Researcher: The site on this WxL domain-containing protein, from the Terrabacteria group, poses a mixed chemical problem. Its strands offer backbone groups that need hydrogen-bond partners and nonpolar side chains that need cover, while its loops carry glycines and charges. A 90-residue minibinder has to accommodate all of these.

The target sequence is: MIAHLMLCDHAQVAGGKLFINGGGISRFFGPGLPPGTSIALLLLVPWEQTNAPIHLELQLLTQDGHAVRDSDGADVRAQAQTEVGRPAGIEPEVPIDLPIAFNVGGLGLPASRYTRRQSVNGATHEAWQLSFSVINDATAS

The starting binder is: GLVTISLDVIDSDGNKYGRIKIALDVSSLKLSSDQDIQFALPNNNGDEIEVNASLYRKGDDVYFAVKVYDEDGNLLKEETKKLSKDELSR

A model of the two together, with the target as the first chain:
């Protein structure tokens, strides 16, 4: 499984494709992630993993690698489970594209460094991580 | 916790696009904003469907909606449910 991730101002899926506005963010200036902030994910699904469940989890981690938690003590995360069919006429050597847009905006975060980590069927990879900083431009130290 | 909607998607000609299962984690809504996931799936005929799954607030209530479209933008299926307090606490 190959996964490509991008943090962006907004993403949507239409016509079987990702549409990405303002891709490539490493810093947010303000009290967190603005509304509409998205993670664009393109999975390249190998033939042998079609017609089987794909479990996606997108974690949010502190700079120390611990899960960011909400006010109730639950982990801040996004999860999806889906399944891709086997289209006729596609060679088995050609992976099936699965474009996904996660709207993760509207999240208040203290000034710090954070990491989004994508897992697929419980597997993780260092290439499936996005790090960013929250910088409060009005914060008194 | 996860809240799940499962749909069998069939076009107007009776051809199956397949079974779609979408699970969203309600903890992302506790942070004050609507959440959605959008993706496209090819079926076994090489056609594509587009799925929009959203988790949103309306007043004090939380809703989970899944809408499925063909590649021409026609609505094939939708399901919306109001989440119970038990579902929100999972």

Modeller: All the structures and binding effects here are model predictions, and experiments might show something different. At the start, the binder's third strand pairs with target A101 and N103, placing I37 against target F102 and F39 against target T82, L98 and I100. Its second strand lies by target R77, Q79 and Q81. Each mutant is compared with the working design, the best so far.

Researcher: Binder I37 rests on target F102. Is I37->W a gain-of-affinity substitution?

Modeller: No, predicted affinity is essentially unchanged, and I37 stays. The tryptophan keeps F102 and also reaches target A78, Q79 and A80. The cost of fitting a bulky ring may cancel the value of that extra surface.

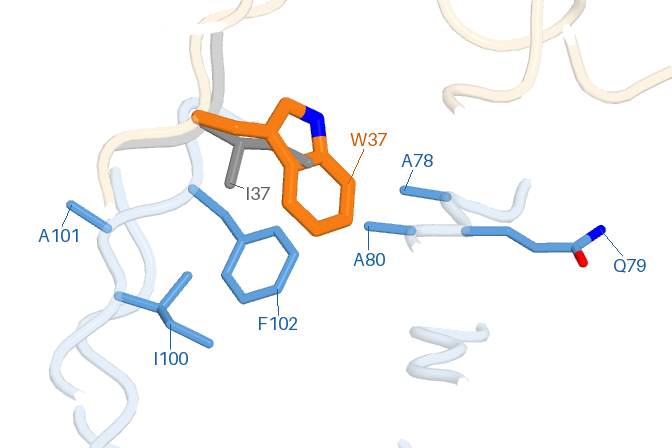
I37->W near target A78, A80, I100 and F102, with the old side chain gray, the new one orange and the target's residues blue. The close-ups each come from a single predicted structure, whose polar contacts are dashed; only those that persist from model to model count as bonds in the text.

Researcher: D34, in a binder loop, only grazes target N103. Is D34->E harmful or helpful?

Modeller: Neither, apparently, in the prediction, so D34 remains. The glutamate finds no lasting partner on the target. Lengthening a peripheral side chain while keeping its charge probably changes little.

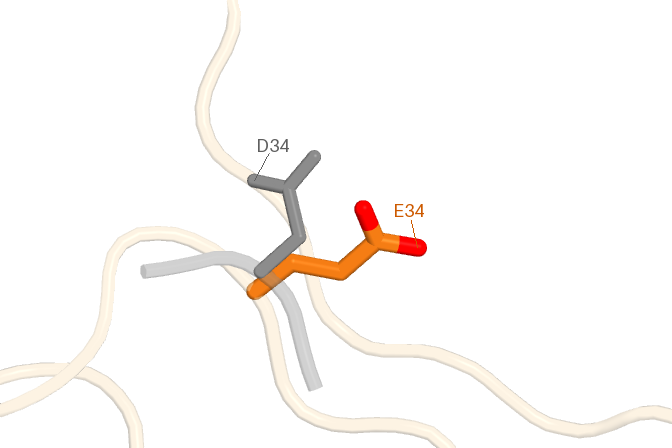
D34->E, with no target residue near enough to be drawn.

Researcher: D25, on the binder's second strand, forms a salt bridge with target R77 and a hydrogen bond to target Q79. Does D25->S tighten or loosen the modelled complex?

Modeller: It tightens the modelled complex greatly, and S25 enters the working design. The serine lies against target V76 and R77, hydrogen-bonds to the backbone of D75 and R77, and pairs its own backbone with R77. Binder L24 now meets target A78, and binder P42 and N44 gain hydrogen bonds to target G85 and N51, although binder A40 leaves target G16. A small side chain probably lets the strands close up, which seems to be worth more than the salt bridge.

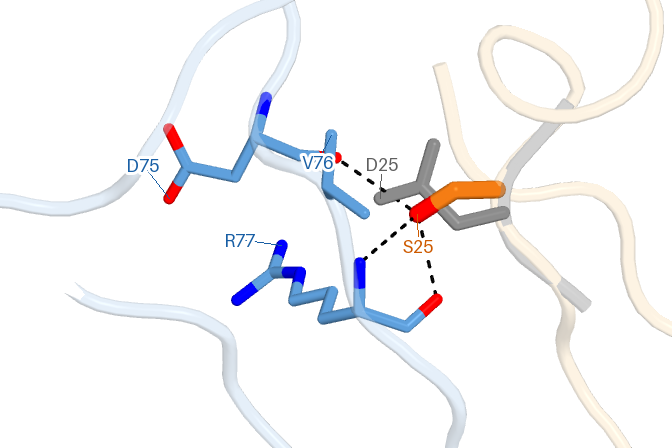
D25->S beside target D75, V76 and R77, with the old binder laid onto the new pose.

Researcher: Binder K21 pairs its backbone with target Q81, and binder N44 hydrogen-bonds to target N51 and the backbone of R86. Do K21->E and N44->K together make the binder less effective?

Modeller: No, it is predicted to be about equally effective, and neither is kept. E21 retains the backbone pairing, while K44 trades the asparagine's hydrogen bonds for a salt bridge with target E83. Binder A40 and P42 also gain contacts. The trade may be even, but the pair could hide opposing effects.

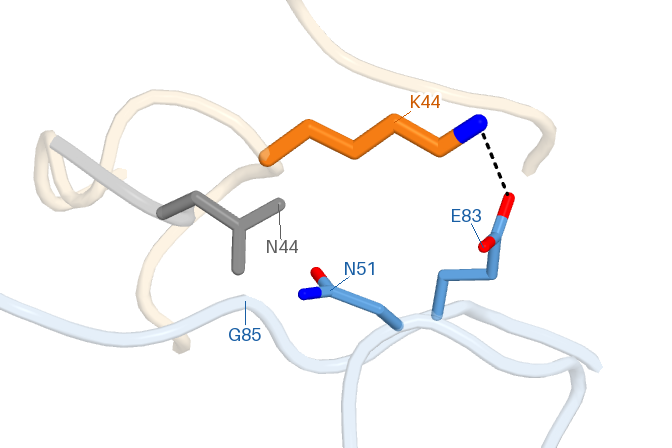
N44->K near target N51, E83 and G85, with the old binder superimposed on the new pose.

Researcher: Binder Q38 touches target Q12 and V13, bonds to the V13 backbone and pairs with A101. Its neighbor F39 covers target T82, L98 and I100. With Q38->A and F39->H, which way does binding move?

Modeller: Sharply downward in the prediction, so both are dropped. The model cannot place this mutant reliably, leaving no new contacts to describe. Alanine removes a hydrogen-bonding side chain and histidine brings polarity to a largely nonpolar patch. Either or both could be responsible.

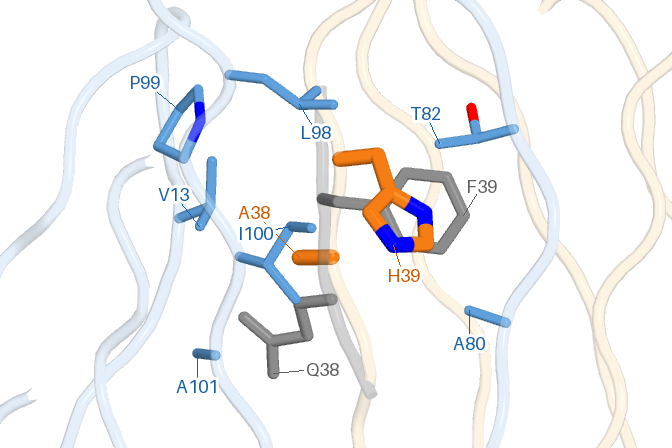
Q38->A and F39->H shown with target V13, T82, L98, I100 and A101.

Researcher: Take F39->W alone, at that same patch of target T82, L98 and I100. Is this mutant worse at binding than the working design?

Modeller: Yes, it is predicted to be worse, and F39 stays. Tryptophan keeps those partners, adds target A80 and hydrogen-bonds to T82. However, binder L24 loses target A78, and binder S25 loses its backbone pairing with target R77. The larger ring may wedge the second strand away.

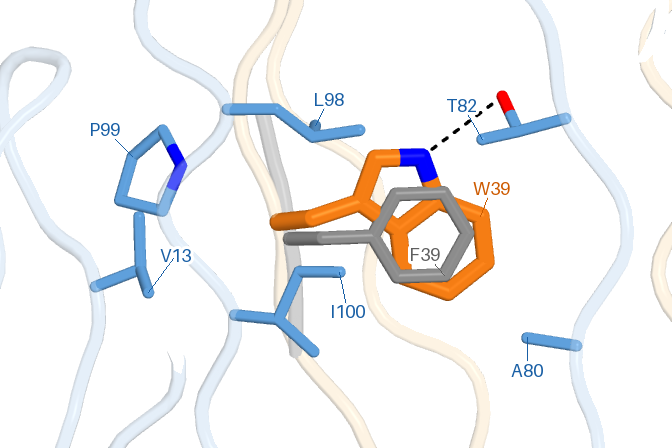
F39->W among target A80, T82, L98 and I100.

Researcher: S32, in a binder loop, sits against target G106 and hydrogen-bonds to its backbone. Is S32->N a gain-of-affinity substitution?

Modeller: Yes, predicted affinity improves, and N32 is carried forward. Yet the asparagine has no persistent contact with the target, so the contacts do not explain the gain. Asparagine tolerates unusual backbone angles and might suit the loop's shape, but that is conjecture.

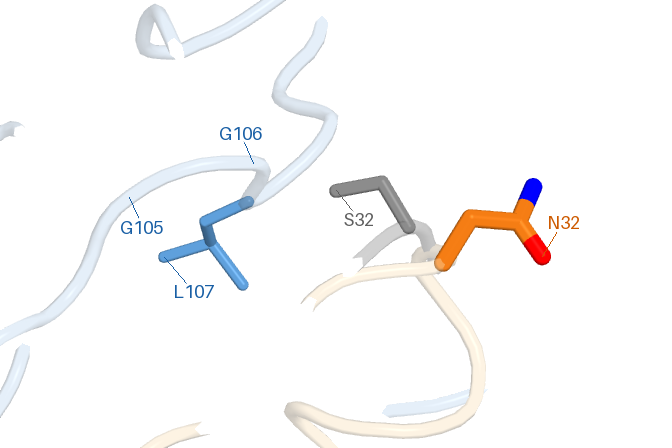
S32->N beside target G105, G106 and L107.

Researcher: Binder S25 nestles against target V76 and R77, with hydrogen bonds to the backbone of D75 and R77. Is S25->Y harmful or helpful?

Modeller: Very harmful, according to the prediction, so serine stays. Tyrosine still touches and hydrogen-bonds to R77, but the bonds to the target backbone disappear. Binder K30 also loses its salt bridge with target D72, and binder L2 leaves target Q79. Serine does better than both aspartate and tyrosine, which suggests that a close approach here needs a small side chain.

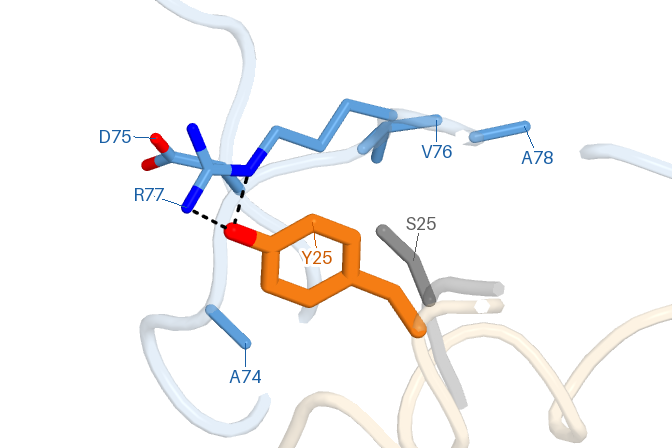
S25->Y next to target D75, V76 and R77.

Researcher: N43, on the binder's third strand, just brushes target G85, R86 and P87. Does N43->S tighten or loosen the complex?

Modeller: It loosens the modelled complex, and N43 is retained. Serine brushes the same residues, while binder A40 gains backbone pairing with target P99 and binder P42 reaches target I96. Nothing in these contacts accounts for the loss.

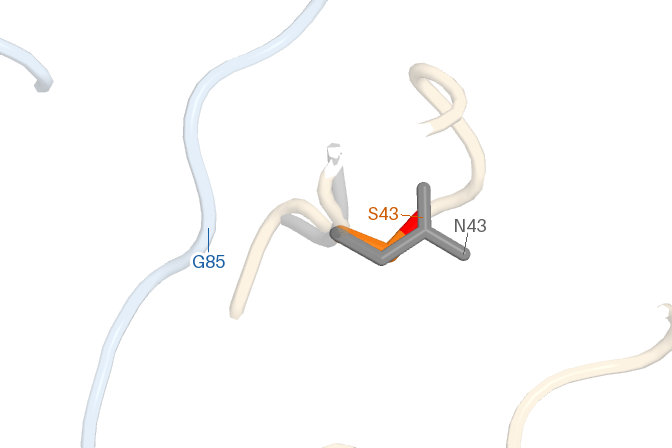
N43->S near target G85.

Researcher: I37->W comes up again, now with S25 and N32 in the binder. The isoleucine still rests on target F102. Does the substitution make this binder less effective?

Modeller: Yes, far less effective in the model, and it is discarded. The ring now contacts target L58 and I100 as well as A78, A80 and F102. The same substitution was neutral in the starting design, so context matters. Perhaps the closer strand pairing around binder S25 leaves less room, forcing the ring into a strained fit.

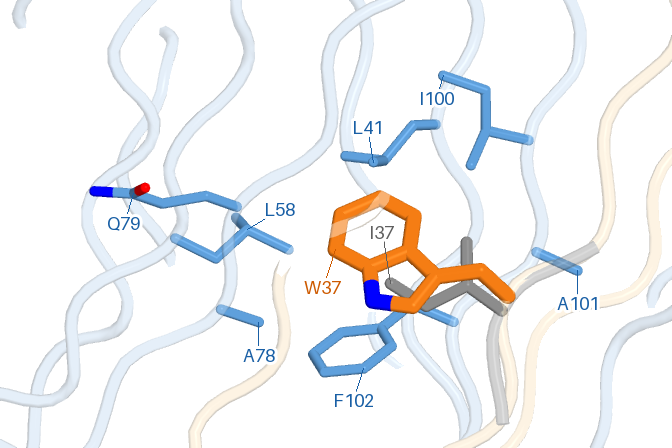
I37->W among target L58, A78, I100 and F102.

Researcher: Binder F39 still covers target T82, L98 and I100. For F39->M, what is the direction of any change in binding?

Modeller: Upward: predicted binding improves, and M39 joins the working design. Methionine keeps T82 and I100 but gives up L98. Binder A40 now rests on target P99 and pairs with its backbone, and binder S27 hydrogen-bonds to target D70, though binder I22 loses target A80. A flexible nonpolar chain may let the strands settle better than a rigid ring does, consistent with tryptophan's poorer showing.

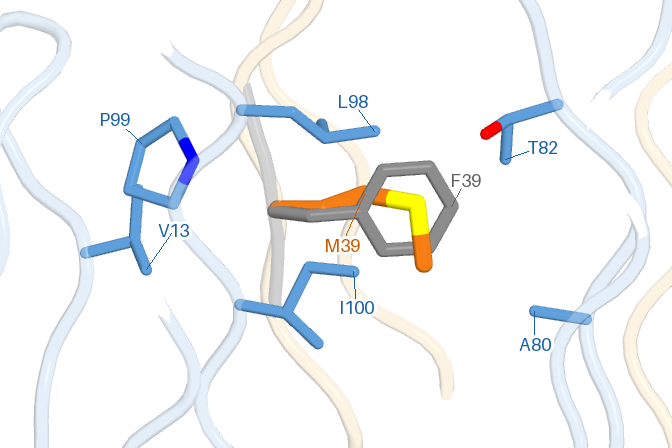
F39->M near target T82, L98, P99 and I100.

Researcher: Binder I20 makes only glancing contact with target Q81 and T82, while binder K21 lies against Q81 and pairs with its backbone. Is the mutant with I20->V and K21->R worse than the working design?

Modeller: Yes, its predicted binding is worse, so neither is adopted. V20 stays marginal, and R21 keeps the backbone pairing but no longer leans on Q81. Binder I22 regains target A80. These small shifts do not show which substitution is responsible.

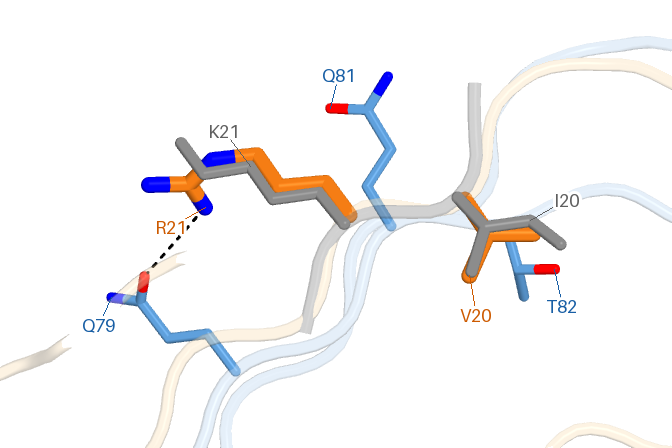
I20->V and K21->R beside target Q79, Q81 and T82.

Researcher: Binder D36 pairs its backbone with target N103, lies against it and makes a further hydrogen bond to it. S89, in the binder's second helix, skims target D72. Is D36->S with S89->N a gain in affinity?

Modeller: No, computed affinity stays about the same, as the working design stands. S36 keeps only the backbone pairing, and N89 has no stable target partner. The aspartate's side-chain contacts look dispensable, unless the two effects offset each other.

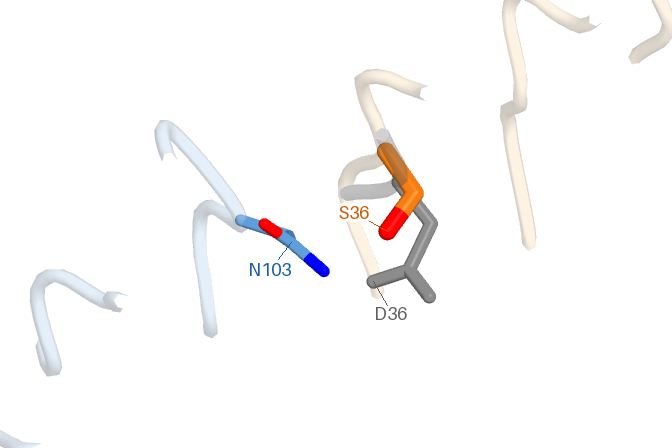
D36->S beside target N103.

Researcher: Binder loop residue S33 touches target G106. Is S33->A harmful or helpful?

Modeller: Neither, by the prediction, so S33 stays. Alanine touches both G106 and target L107. Elsewhere, gains such as a hydrogen bond from binder S27 to the target A74 backbone come with losses at target N103 and V104, and these may balance out.

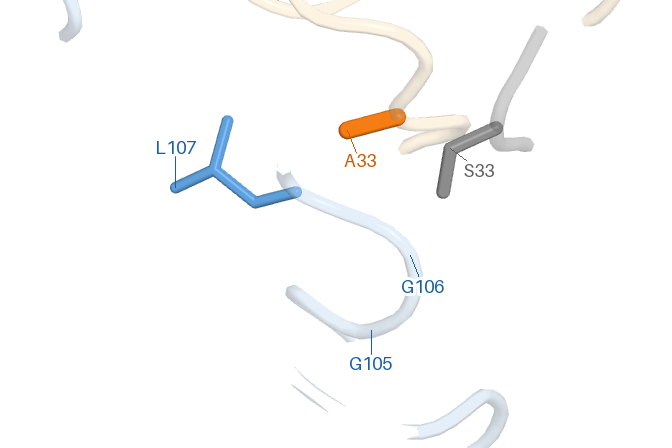
S33->A near target G105, G106 and L107, with the old binder overlaid on the new pose.

Researcher: Binder N32 has no lasting target partner, and binder D36 holds target N103 through backbone and side chain. Do N32->G and D36->S together tighten or loosen the complex?

Modeller: They tighten the modelled complex, and both are carried forward. G32 lightly touches target G105, G106 and L107, and S36 preserves the backbone pairing with N103. Binder I22, S25 and S27 gain contacts too, but the same gains accompanied the neutral S33->A. Glycine may ease the loop's turn, as asparagine might have, though neither substitution appears alone and the credit cannot be divided.

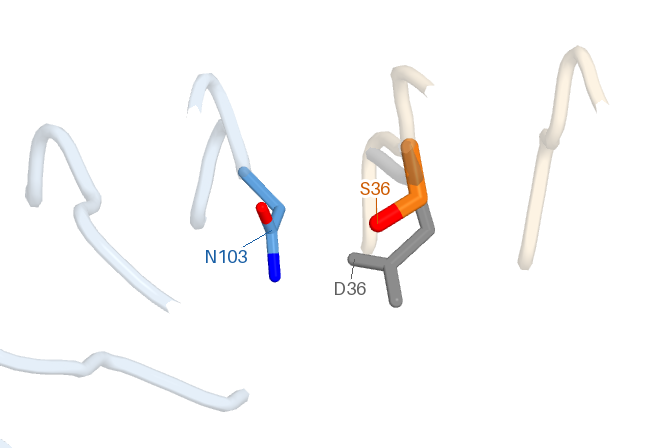
D36->S next to target N103.

Researcher: Binder K21 still lies against target Q81 and pairs with its backbone. Does K21->R by itself make the binder less effective?

Modeller: No, it is about equally effective in the model, and K21 remains. Arginine keeps only the backbone pairing, which seems to be what counts here. That hints that I20->V caused the earlier loss, although the background has since changed.

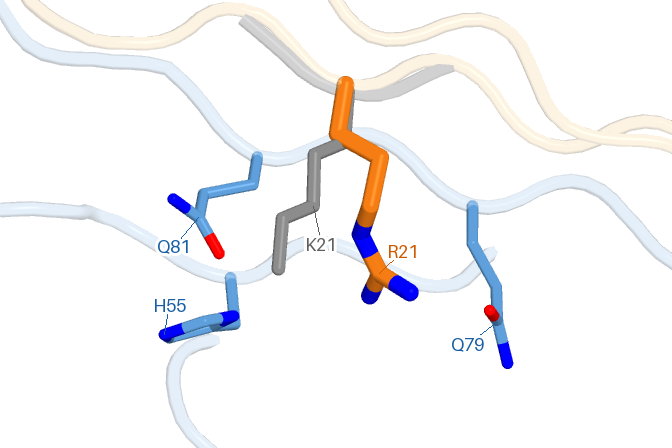
K21->R near target H55, Q79 and Q81.

Researcher: A23, on the binder's second strand, pairs its backbone with target Q79. Which way does A23->S move binding?

Modeller: In neither direction, as predicted, so A23 stays. Serine makes the same backbone pairing, and its hydroxyl finds no target partner that might add strength.

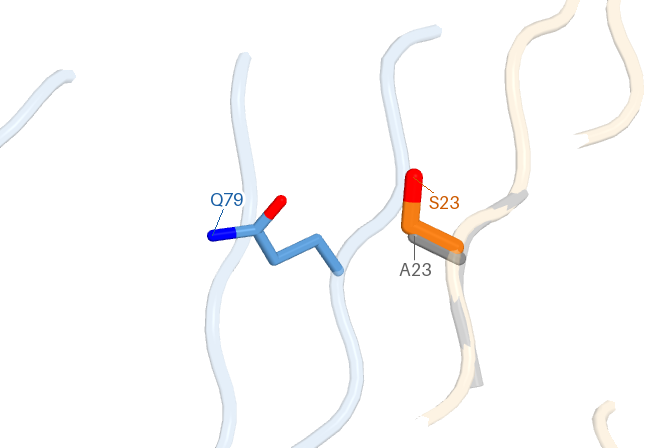
A23->S beside target Q79.

Researcher: Binder S89 sits at the very edge of target D72. Is the S89->N mutant worse than the working design?

Modeller: No, predicted binding is equivalent, and S89 is kept. Asparagine makes the same faint contact, so this position probably contributes little.

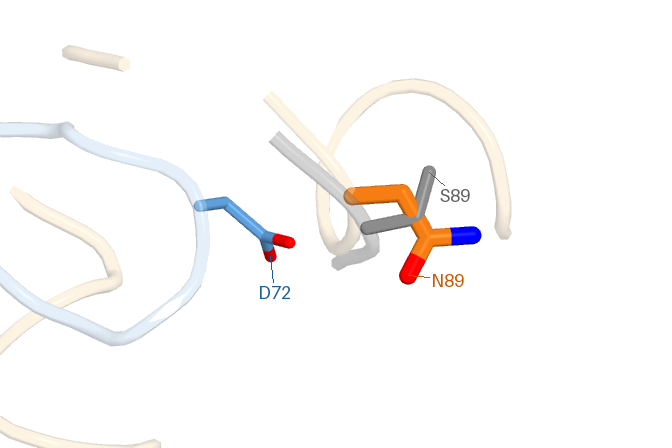
S89->N near target D72.

Researcher: Which design is best overall?

Modeller: The one carrying D25->S, F39->M, D36->S and glycine at 32, reached by way of asparagine. It is predicted to bind far better than the start, with a confidently modelled interface.

Its sequence is: GLVTISLDVIDSDGNKYGRIKIALSVSSLKLGSDQSIQMALPNNNGDEIEVNASLYRKGDDVYFAVKVYDEDGNLLKEETKKLSKDELSR

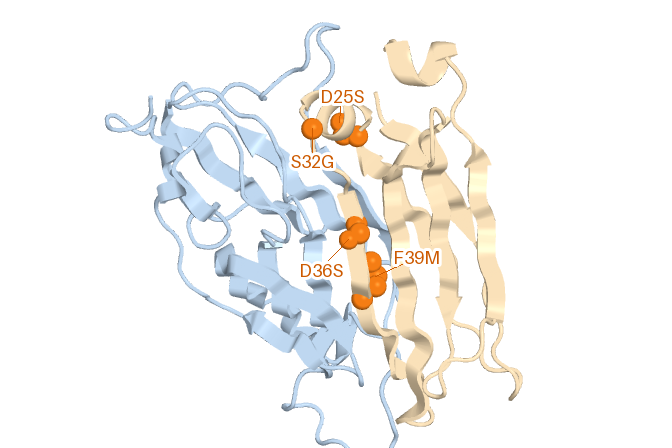
The whole final complex, with the target pale blue, the binder pale orange and the side chains that differ from the start as orange spheres.

Researcher: What does this target want from a binder?

Modeller: The predictions favor backbone pairing along two strands. Binder 21, 23 and 25 pair with target Q81, Q79 and R77, and binder 36, 38 and 40 pair with target N103, A101 and P99. Position 25 does best with a small serine that bonds to the target backbone. Against the nonpolar surface, the model prefers moderate bulk: isoleucine at 37 on target F102, and flexible methionine at 39 on target T82 and I100.

It also favors glycine at 32 together with serine at 36, and keeping Q38, N43 and probably I20, though the evidence for Q38 and I20 comes from paired substitutions. Binder S27 and K30 supply polar partners for target D70, with K30 also bridging to D72. Positions 21, 23, 33, 34 and 89 tolerate modest changes. The predictions argue against tyrosine at 25 and tryptophan at 37 or 39, where extra bulk seems to interfere with the close fit of the strands.